# Substitutions in a nanobody against an Hpt domain-containing protein

The target is an Hpt domain-containing protein from Alphaproteobacteria: MSMQSAGEPSMGTASPGSSRPIDLVHLSRYTLGNRSLENELLGLFRNQADVYLARLDDAADDREWKNAAHSLKGSARGLGAWALADIAEEAERLAPGDARDDVKSRIRAAIASVNAFIDSFMEA

The starting nanobody, numbered sequentially along its chain: QLQLVESGGGLVQAGGSMRLSCAASGSIDLNFVGWHRQAPGKQRELVAAIIGGSTNADDSVKGRFTISRDNTKNTVYLQMNSLKVEDTAVYYCARLNVDNLEWDYWGQGTQVTVSS

Backbone model:
Amino acid sequence: MSMQSAGEPSMGTASPGSSRPIDLVHLSRYTLGNRSLENELLGLFRNQADVYLARLDDAADDREWKNAAHSLKGSARGLGAWALADIAEEAERLAPGDARDDVKSRIRAAIASVNAFIDSFMEA
Amino acid sequence: QLQLVESGGGLVQAGGSMRLSCAASGSIDLNFVGWHRQAPGKQRELVAAIIGGSTNADDSVKGRFTISRDNTKNTVYLQMNSLKVEDTAVYYCARLNVDNLEWDYWGQGTQVTVSS
Repeated sequence: MSMQSAGEPSMGTASPGSSRPIDLVHLSRYTLGNRSLENELLGLFRNQADVYLARLDDAADDREWKNAAHSLKGSARGLGAWALADIAEEAERLAPGDARDDVKSRIRAAIASVNAFIDSFMEA
Repeated sequence: QLQLVESGGGLVQAGGSMRLSCAASGSIDLNFVGWHRQAPGKQRELVAAIIGGSTNADDSVKGRFTISRDNTKNTVYLQMNSLKVEDTAVYYCARLNVDNLEWDYWGQGTQVTVSS
């Protein structure tokens, strides 16, 4: 199987109720289906999300940009947030320029979607 | 230098008990450590984990395996009771990296062999 890139649908074909921002089956591999462990892991990501966005905004050079995007990609993959991970991978590959502003906006939107899911999930 | 080292494996009869140790060096946070295993011809699977002070074990070993830690010895343990032949595997410990939510610093593993 070829490495996935942003925009390649492998499990992201949307339908109501099946297009969650986080793959809960994947998440259960780290949490063993335990709700307390799930809440801890989701909380960790929620606390880190704004840090990743700030690092992308504040990146002083190409290396800092790529490091921030790389970290976000890894965190998203660990969480099972596949759509966010794909956008982060796209961001990691971008050279300096206007495309980085566009991808930051898409990352911000995807993080907001993940955070809304986390907030709803932890409320229950 | 961050490192996890497993020990305590060996041969044990079915129904027996064994405790594995995962000695941590450096600044590894014992609140984010998991035991995994890989049986011959199988994929590696998570067996038990400590995440943020909460612990659990996989359904296949729940009630038989318990993960714990001793901060004074900087060590994480896996207590395995009522062992079955299907528990035969190489057991690994790893840290959950909270920055990217991946398991890393994999040890070299310790073999557990359960004989009937």

Nothing here has been assayed: the structures and every effect on binding are a model's predictions.

## 1. Ser54Asp

Binder Ser54, in CDR2, only grazes target Ser36, Leu37 and Glu40. Here's what Ser54Asp does to this binder: it lowers predicted affinity. The variant has no reliable placement, possibly because the new carboxylate repels target Glu40. The starting sequence remains the working design.

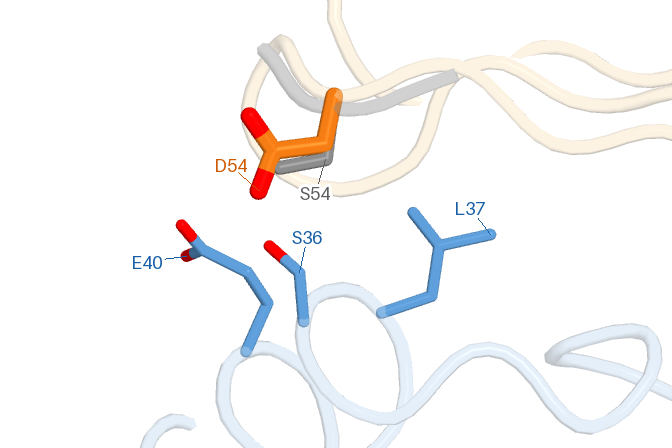
Ser54Asp on the earlier pose near target Ser36, Leu37 and Glu40, with the old side chain gray, the new one orange and target residues blue. Throughout, dashed lines are the polar contacts of just the one model drawn; some don't hold up in repeat predictions, and the text doesn't count them.

## 2. Ile51Trp/Asn56Asp/Val98Ile

Ile51 and Asn56 in CDR2 rest against target Leu37 and Asn34 respectively, and Val98 in CDR3 meets target Leu44. Taken together, these substitutions appear to disfavor binding in the model. No dependable complex emerges to single out a cause, and none is kept.

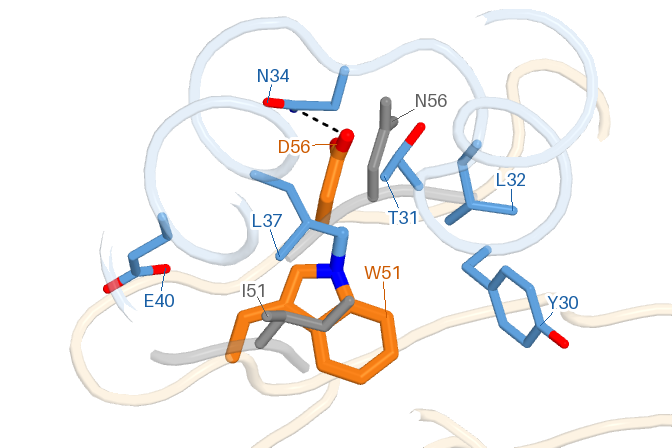
Ile51Trp and Asn56Asp near target Leu32, Asn34, Leu37 and Glu40.

## 3. Ile51Thr/Val98Ile/Leu101Asp

Binder Ile51 and Val98 touch target Leu37 and Leu44, while Leu101 in CDR3 sits against target Leu41, Gly78 and Leu79. After these substitutions, predicted affinity is lower, so they are dropped. The pose is uncertain. Putting aspartate on a nonpolar patch could be costly, but that change isn't isolated.

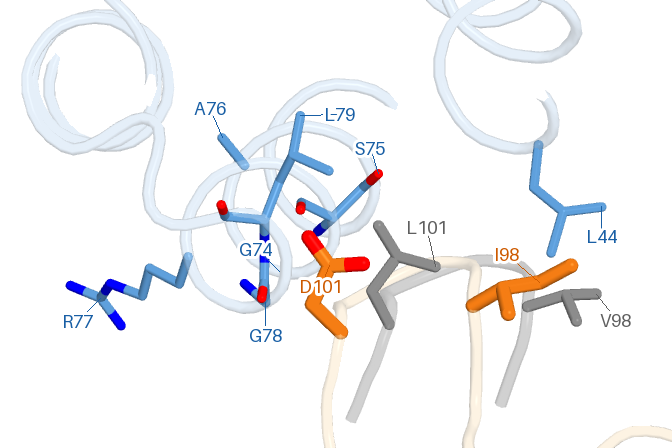
Leu101Asp and Val98Ile on the earlier pose, near target Leu44, Gly78 and Leu79.

## 4. Ala49Phe/Val98Ile

Ala49 in CDR2 brushes target Leu32, and binder Val98 contacts target Leu44. When this pair is modeled, the complex is destabilized, and the working design stands. Both side chains grow, so crowding is plausible, though there is no trustworthy geometry to check.

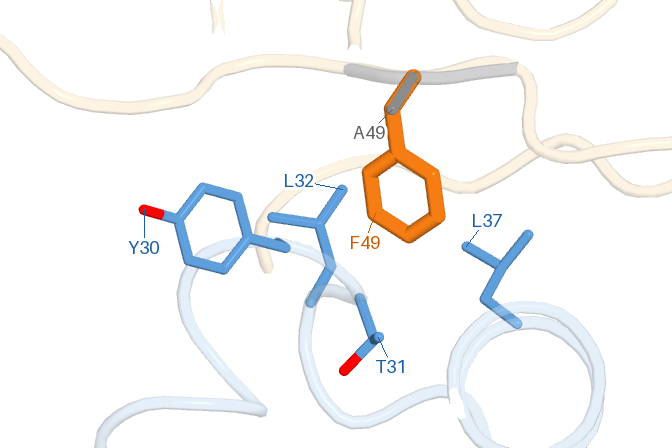
Ala49Phe on the earlier pose, near target Tyr30, Thr31, Leu32 and Leu37.

## 5. Phe32Trp

Phe32 in CDR1 leans on target Leu44. Here's what Phe32Trp does: it lowers computed affinity, so phenylalanine stays. The model cannot settle on a binding mode. Tryptophan is also aromatic, but its larger ring system may not fit the same space.

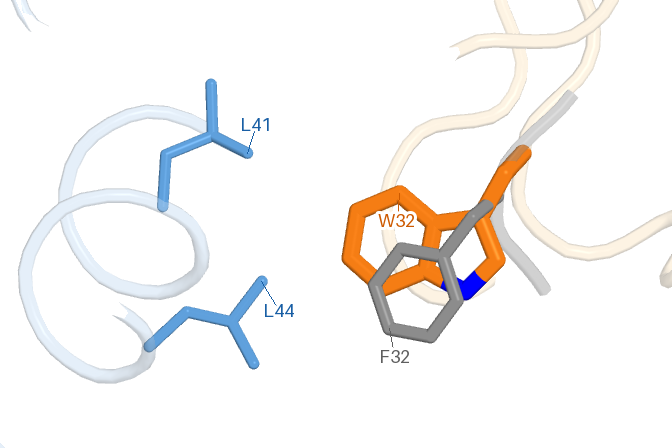
Phe32Trp beside target Leu41 and Leu44.

## 6. Leu101Thr

Binder Leu101 lies against target Leu41, Gly78 and Leu79. Taken on its own, Leu101Thr appears to strongly favor binding in the model, and this becomes the working design.

Thr101 keeps target Leu41 and Gly78 and adds both packing and a backbone hydrogen bond with target Tyr30. Elsewhere, binder Asn56 gains a hydrogen bond to target Asn34, and binder Asp58 meets target Leu32. The shorter side chain probably lets the loop settle where its backbone can bond, which may be worth more than leucine's hydrophobic bulk.

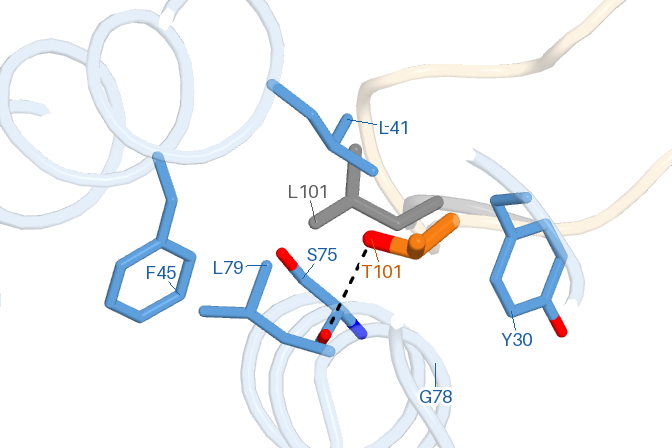
Leu101Thr among target Tyr30, Leu41, Gly78 and Leu79.

## 7. Ile51Lys/Ser54Asp/Asp99Ser

Binder Ile51 now touches target Leu37 and Glu40, while binder Ser54 contacts target Ser36 and hydrogen-bonds to Glu40. Asp99 in CDR3 has a backbone hydrogen bond with target Tyr52. After these substitutions, predicted affinity is much lower, and they are discarded. No clear pose remains. Ser54Asp is a suspect, since it replaces a hydrogen-bond partner of target Glu40 with a like charge.

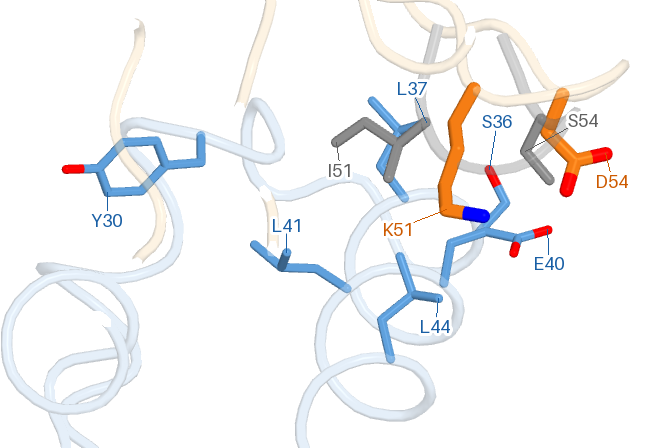
Ile51Lys and Ser54Asp on the earlier pose, near target Ser36, Leu37 and Glu40.

## 8. Asn56Phe/Trp103Arg

Binder Asn56 hydrogen-bonds to target Asn34 and touches Leu37, and Trp103 in CDR3 rests on target Tyr30. When this pair is modeled, the complex is greatly destabilized, so neither is kept. The placement is unreliable, but the chemistry suggests two costs: phenylalanine lacks a hydrogen-bonding side chain, and arginine gives up a broad aromatic face.

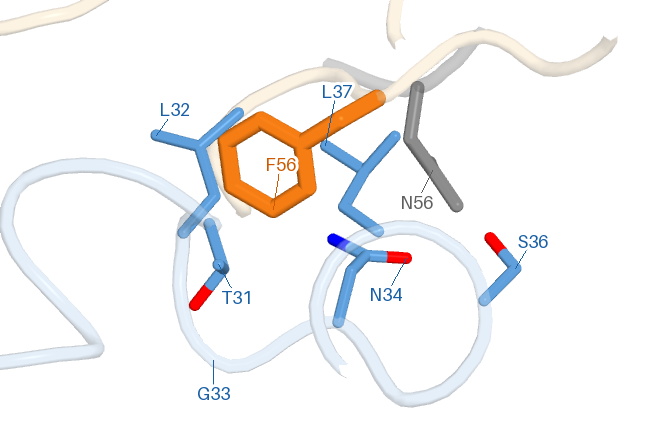
Asn56Phe on the earlier pose, near target Leu32, Asn34 and Leu37.

## 9. Ser54Tyr

Binder Ser54 sits against target Ser36 and Glu40, hydrogen-bonding to the latter. Here's what Ser54Tyr does: it sharply lowers predicted affinity, so serine stays. The model finds no convincing complex. Tyrosine carries its hydroxyl at the end of a ring, probably too far out to serve the same role.

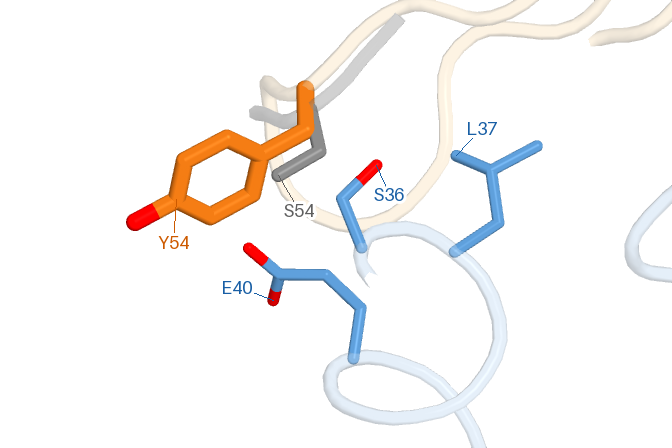
Ser54Tyr on the earlier pose, near target Ser36, Leu37 and Glu40.

## 10. Glu102Val

Glu102 in CDR3 makes only glancing contact with target Tyr30. Taken on its own, Glu102Val appears to strongly disfavor binding in the model, and it is dropped. Valine touches that tyrosine just as lightly, while the binder's framework Leu46 loses contact with it. These small changes don't explain so large an effect.

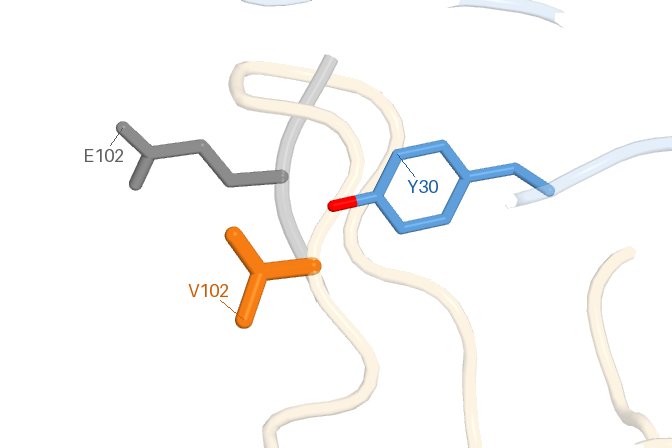
Glu102Val beside target Tyr30.

## 11. Gly53His/Asn56Ser/Asp99Tyr

Gly53 in CDR2 has no consistent target contact. Binder Asn56 hydrogen-bonds to target Asn34, and binder Asp99 has its backbone bond with target Tyr52. After these substitutions, predicted affinity is higher, and all three enter the working design.

His53 adds a backbone hydrogen bond with target Glu40, Ser56 preserves the asparagine's contacts, and the backbone bond at Tyr99 switches to target Ser75. Binder Leu96 and Val98 pick up target Tyr30 and Leu41 respectively, while binder Asn100 leaves target Gly74. The extra bond and packing may account for the gain, but no single substitution can be credited.

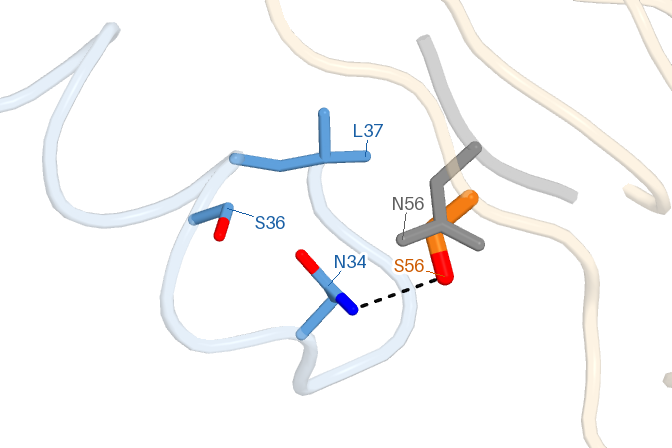
Asn56Ser near target Asn34, Ser36 and Leu37.

## 12. Ala49Leu/Ala57Arg

Both CDR2 alanines skim target Leu32, with Ala49 also close to target Tyr30 and Leu37. When this pair is modeled, the complex is greatly destabilized, so the alanines stay.

Leu49 does pack against target Thr31, Leu32 and Leu37, and new contacts appear elsewhere, while Arg57 remains peripheral. However, binder His53 and Ser54 lose hydrogen bonds to target Glu40, and binder Leu46 loses target Tyr30. Added bulk may be levering CDR2 away from more useful interactions.

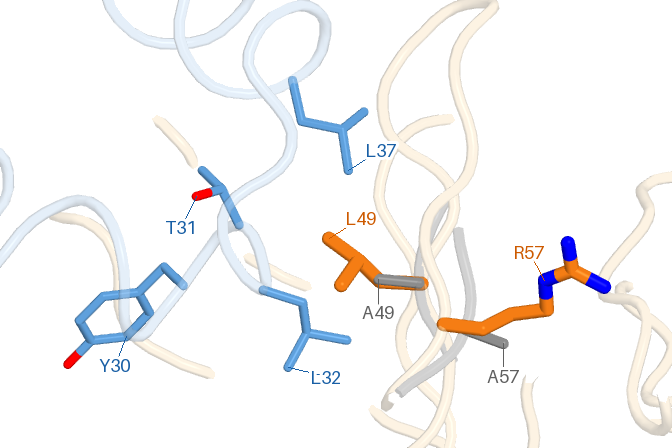
Ala49Leu and Ala57Arg near target Tyr30, Thr31, Leu32 and Leu37, with the old binder laid onto the new pose.

## 13. Ile51Lys/His53Tyr/Ser56Gln

Binder Ile51 touches target Leu37 and Glu40, while binder His53 and Ser56 hydrogen-bond with target Glu40 and Asn34 respectively. Here's what this trio does: it lowers predicted affinity, leaving the working design unchanged.

Lys51 forms a salt bridge with target Glu40, but Tyr53 makes no lasting contact, and binder Gln56 and Ser54 each lose a hydrogen bond. Binder Phe32 also moves from target Leu44 to Leu37 and Leu41. The salt bridge apparently fails to repay those losses.

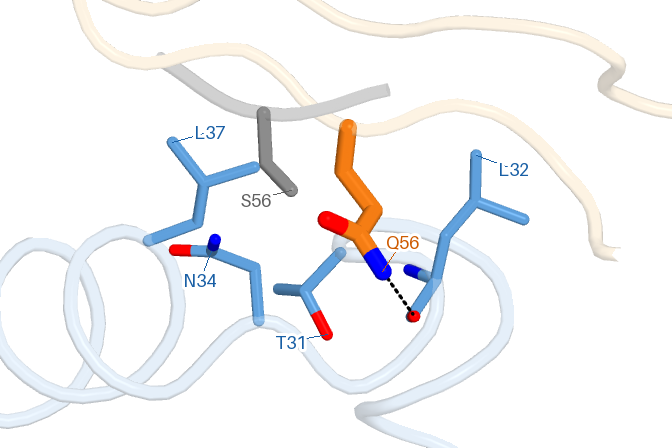
Ser56Gln near target Thr31, Leu32, Asn34 and Leu37.

## 14. Thr55Ser/Thr101Pro

Thr55 in CDR2 grazes target Asn34 and Leu37. Binder Thr101 contacts target Tyr30 and Gly78, with a backbone hydrogen bond to the former. Taken together, these substitutions appear to strongly favor binding in the model, and both join the working design.

Pro101 retains those interactions and adds target Ser75, while Ser55 stays marginal. Binder Ile51 reaches target Leu41, binder Tyr99 meets target Gln48, and binder Trp103 hydrogen-bonds to the backbone of target Arg29. Proline restricts backbone rotation and may hold CDR3 in a suitable shape, though its effect isn't separated from that of Thr55Ser.

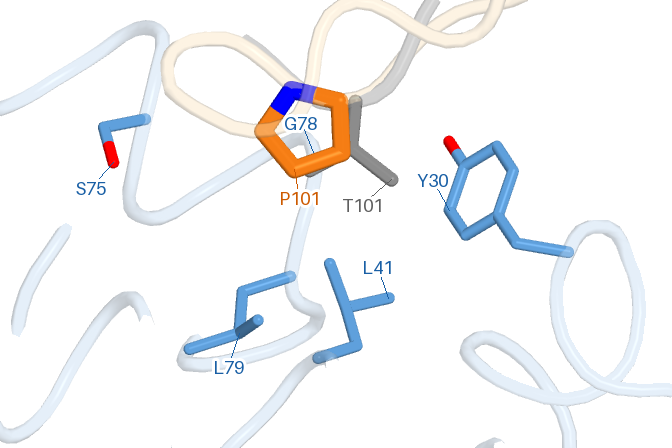
Thr101Pro among target Tyr30, Leu41, Ser75 and Gly78.

## 15. Ile51Phe/Ser54Asp/Ser56Tyr

Binder Ile51 lies against target Leu37, Glu40 and Leu41, while binder Ser54 and Ser56 hydrogen-bond to target Glu40 and Asn34 respectively. After these substitutions, computed affinity is much lower, and none is retained. With the pose unresolved, crowding by the rings and repulsion between the acids are only plausible guesses.

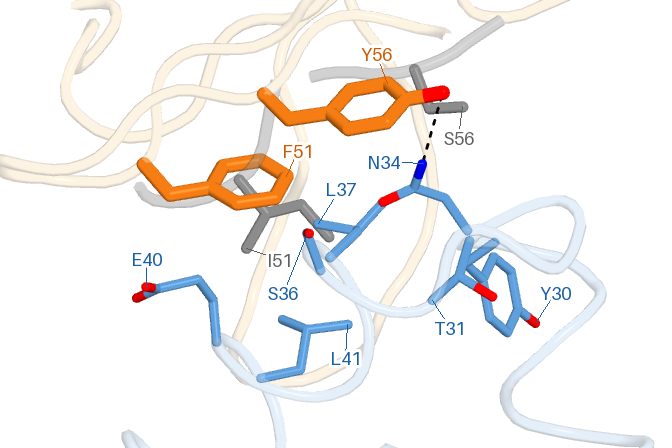
Ile51Phe and Ser56Tyr near target Asn34, Leu37, Glu40 and Leu41.

## 16. Ser54Ala/Val98Phe/Tyr99Asn

Binder Ser54 bonds to target Glu40, and binder Val98 covers target Leu41 and Leu44. Binder Tyr99 touches target Gln48 and has a backbone bond with Ser75. When this trio is modeled, the complex is greatly destabilized, so it is set aside.

The binder shifts. Phe98 still meets both leucines, but Ala54 and Asn99 lose their predecessors' hydrogen bonds, and those of binder His53 and Trp103 go too. Keeping the hydrophobic contact seems insufficient once that polar network is disrupted.

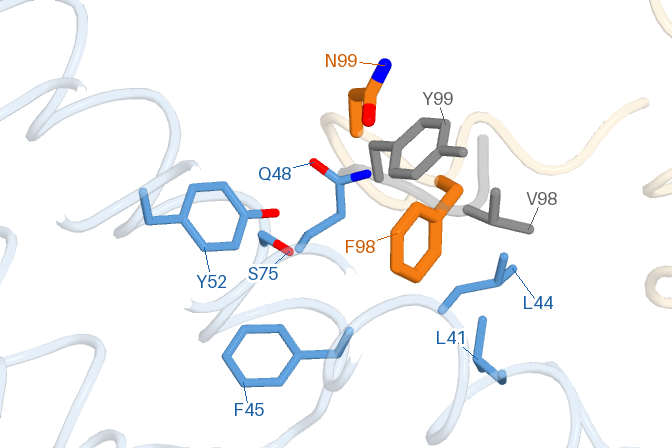
Val98Phe and Tyr99Asn near target Leu41, Leu44, Gln48 and Ser75.

## 17. Gly52Tyr/Ala57Trp/Trp103Val

Gly52 and Ala57 in CDR2 lightly touch target Glu40 and Leu32 respectively, while binder Trp103 engages target Tyr30 and the Arg29 backbone. Here's what these substitutions do: they sharply lower predicted affinity, and are dropped. No credible placement results. Valine cannot reproduce tryptophan's reach or side-chain hydrogen bond, and the new rings may also crowd CDR2.

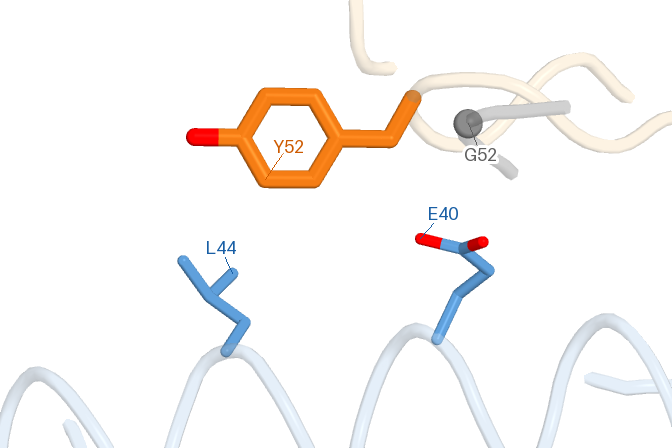
Gly52Tyr near target Glu40 and Leu44.

## 18. Ala49Phe

Binder Ala49 is just within reach of target Tyr30, Leu32 and Leu37. Taken on its own, Ala49Phe appears to strongly disfavor binding in the model, so alanine stays. The bound geometry is uncertain, but together with variants 4 and 12, this suggests that there is little spare room at this position.

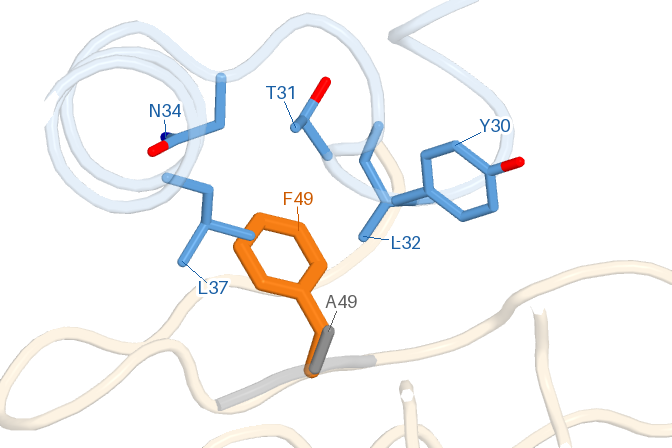
Ala49Phe on the earlier pose, near target Tyr30, Leu32 and Leu37.

## What this target wants from a binder

The best design is variant 14, predicted to bind far better than the start. It carries Gly53His/Thr55Ser/Asn56Ser/Asp99Tyr/Leu101Pro.

Its sequence: QLQLVESGGGLVQAGGSMRLSCAASGSIDLNFVGWHRQAPGKQRELVAAIIGHSSSADDSVKGRFTISRDNTKNTVYLQMNSLKVEDTAVYYCARLNVYNPEWDYWGQGTQVTVSS

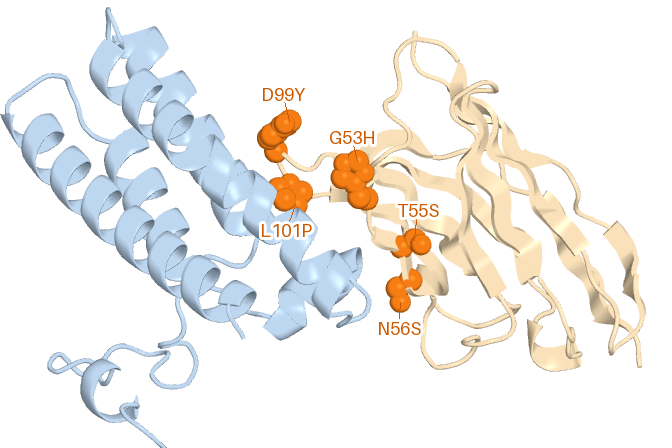
The final complex, with the target pale blue, the binder pale orange and side chains that differ from the start as orange spheres.

The predictions favor nonpolar side chains over the target's leucines and Tyr30. Binder Phe32, Ile51 and Val98 together cover target Leu37, Leu41 and Leu44, while binder Leu46, Leu96 and Trp103 gather around target Tyr30. At binder position 101, they favor a compact residue, threonine or proline, that permits a backbone hydrogen bond with that tyrosine.

Around this core, they favor hydrogen bonds: small polar residues at binder positions 54 and 56 for target Glu40 and Asn34, backbone bonds at binder His53 and Tyr99 with target Glu40 and Ser75, and binder Trp103 reaching the backbone of target Arg29.

In the binder, single substitutions argue against phenylalanine at 49, tryptophan at 32, aspartate or tyrosine at 54, and valine at 102. Combined substitutions warn, less directly, against aromatic rings at 51 and 56, aspartate at 101, and replacing Trp103. Above all, the predictions disfavor new contacts that come at the expense of the hydrogen bonds to target Glu40.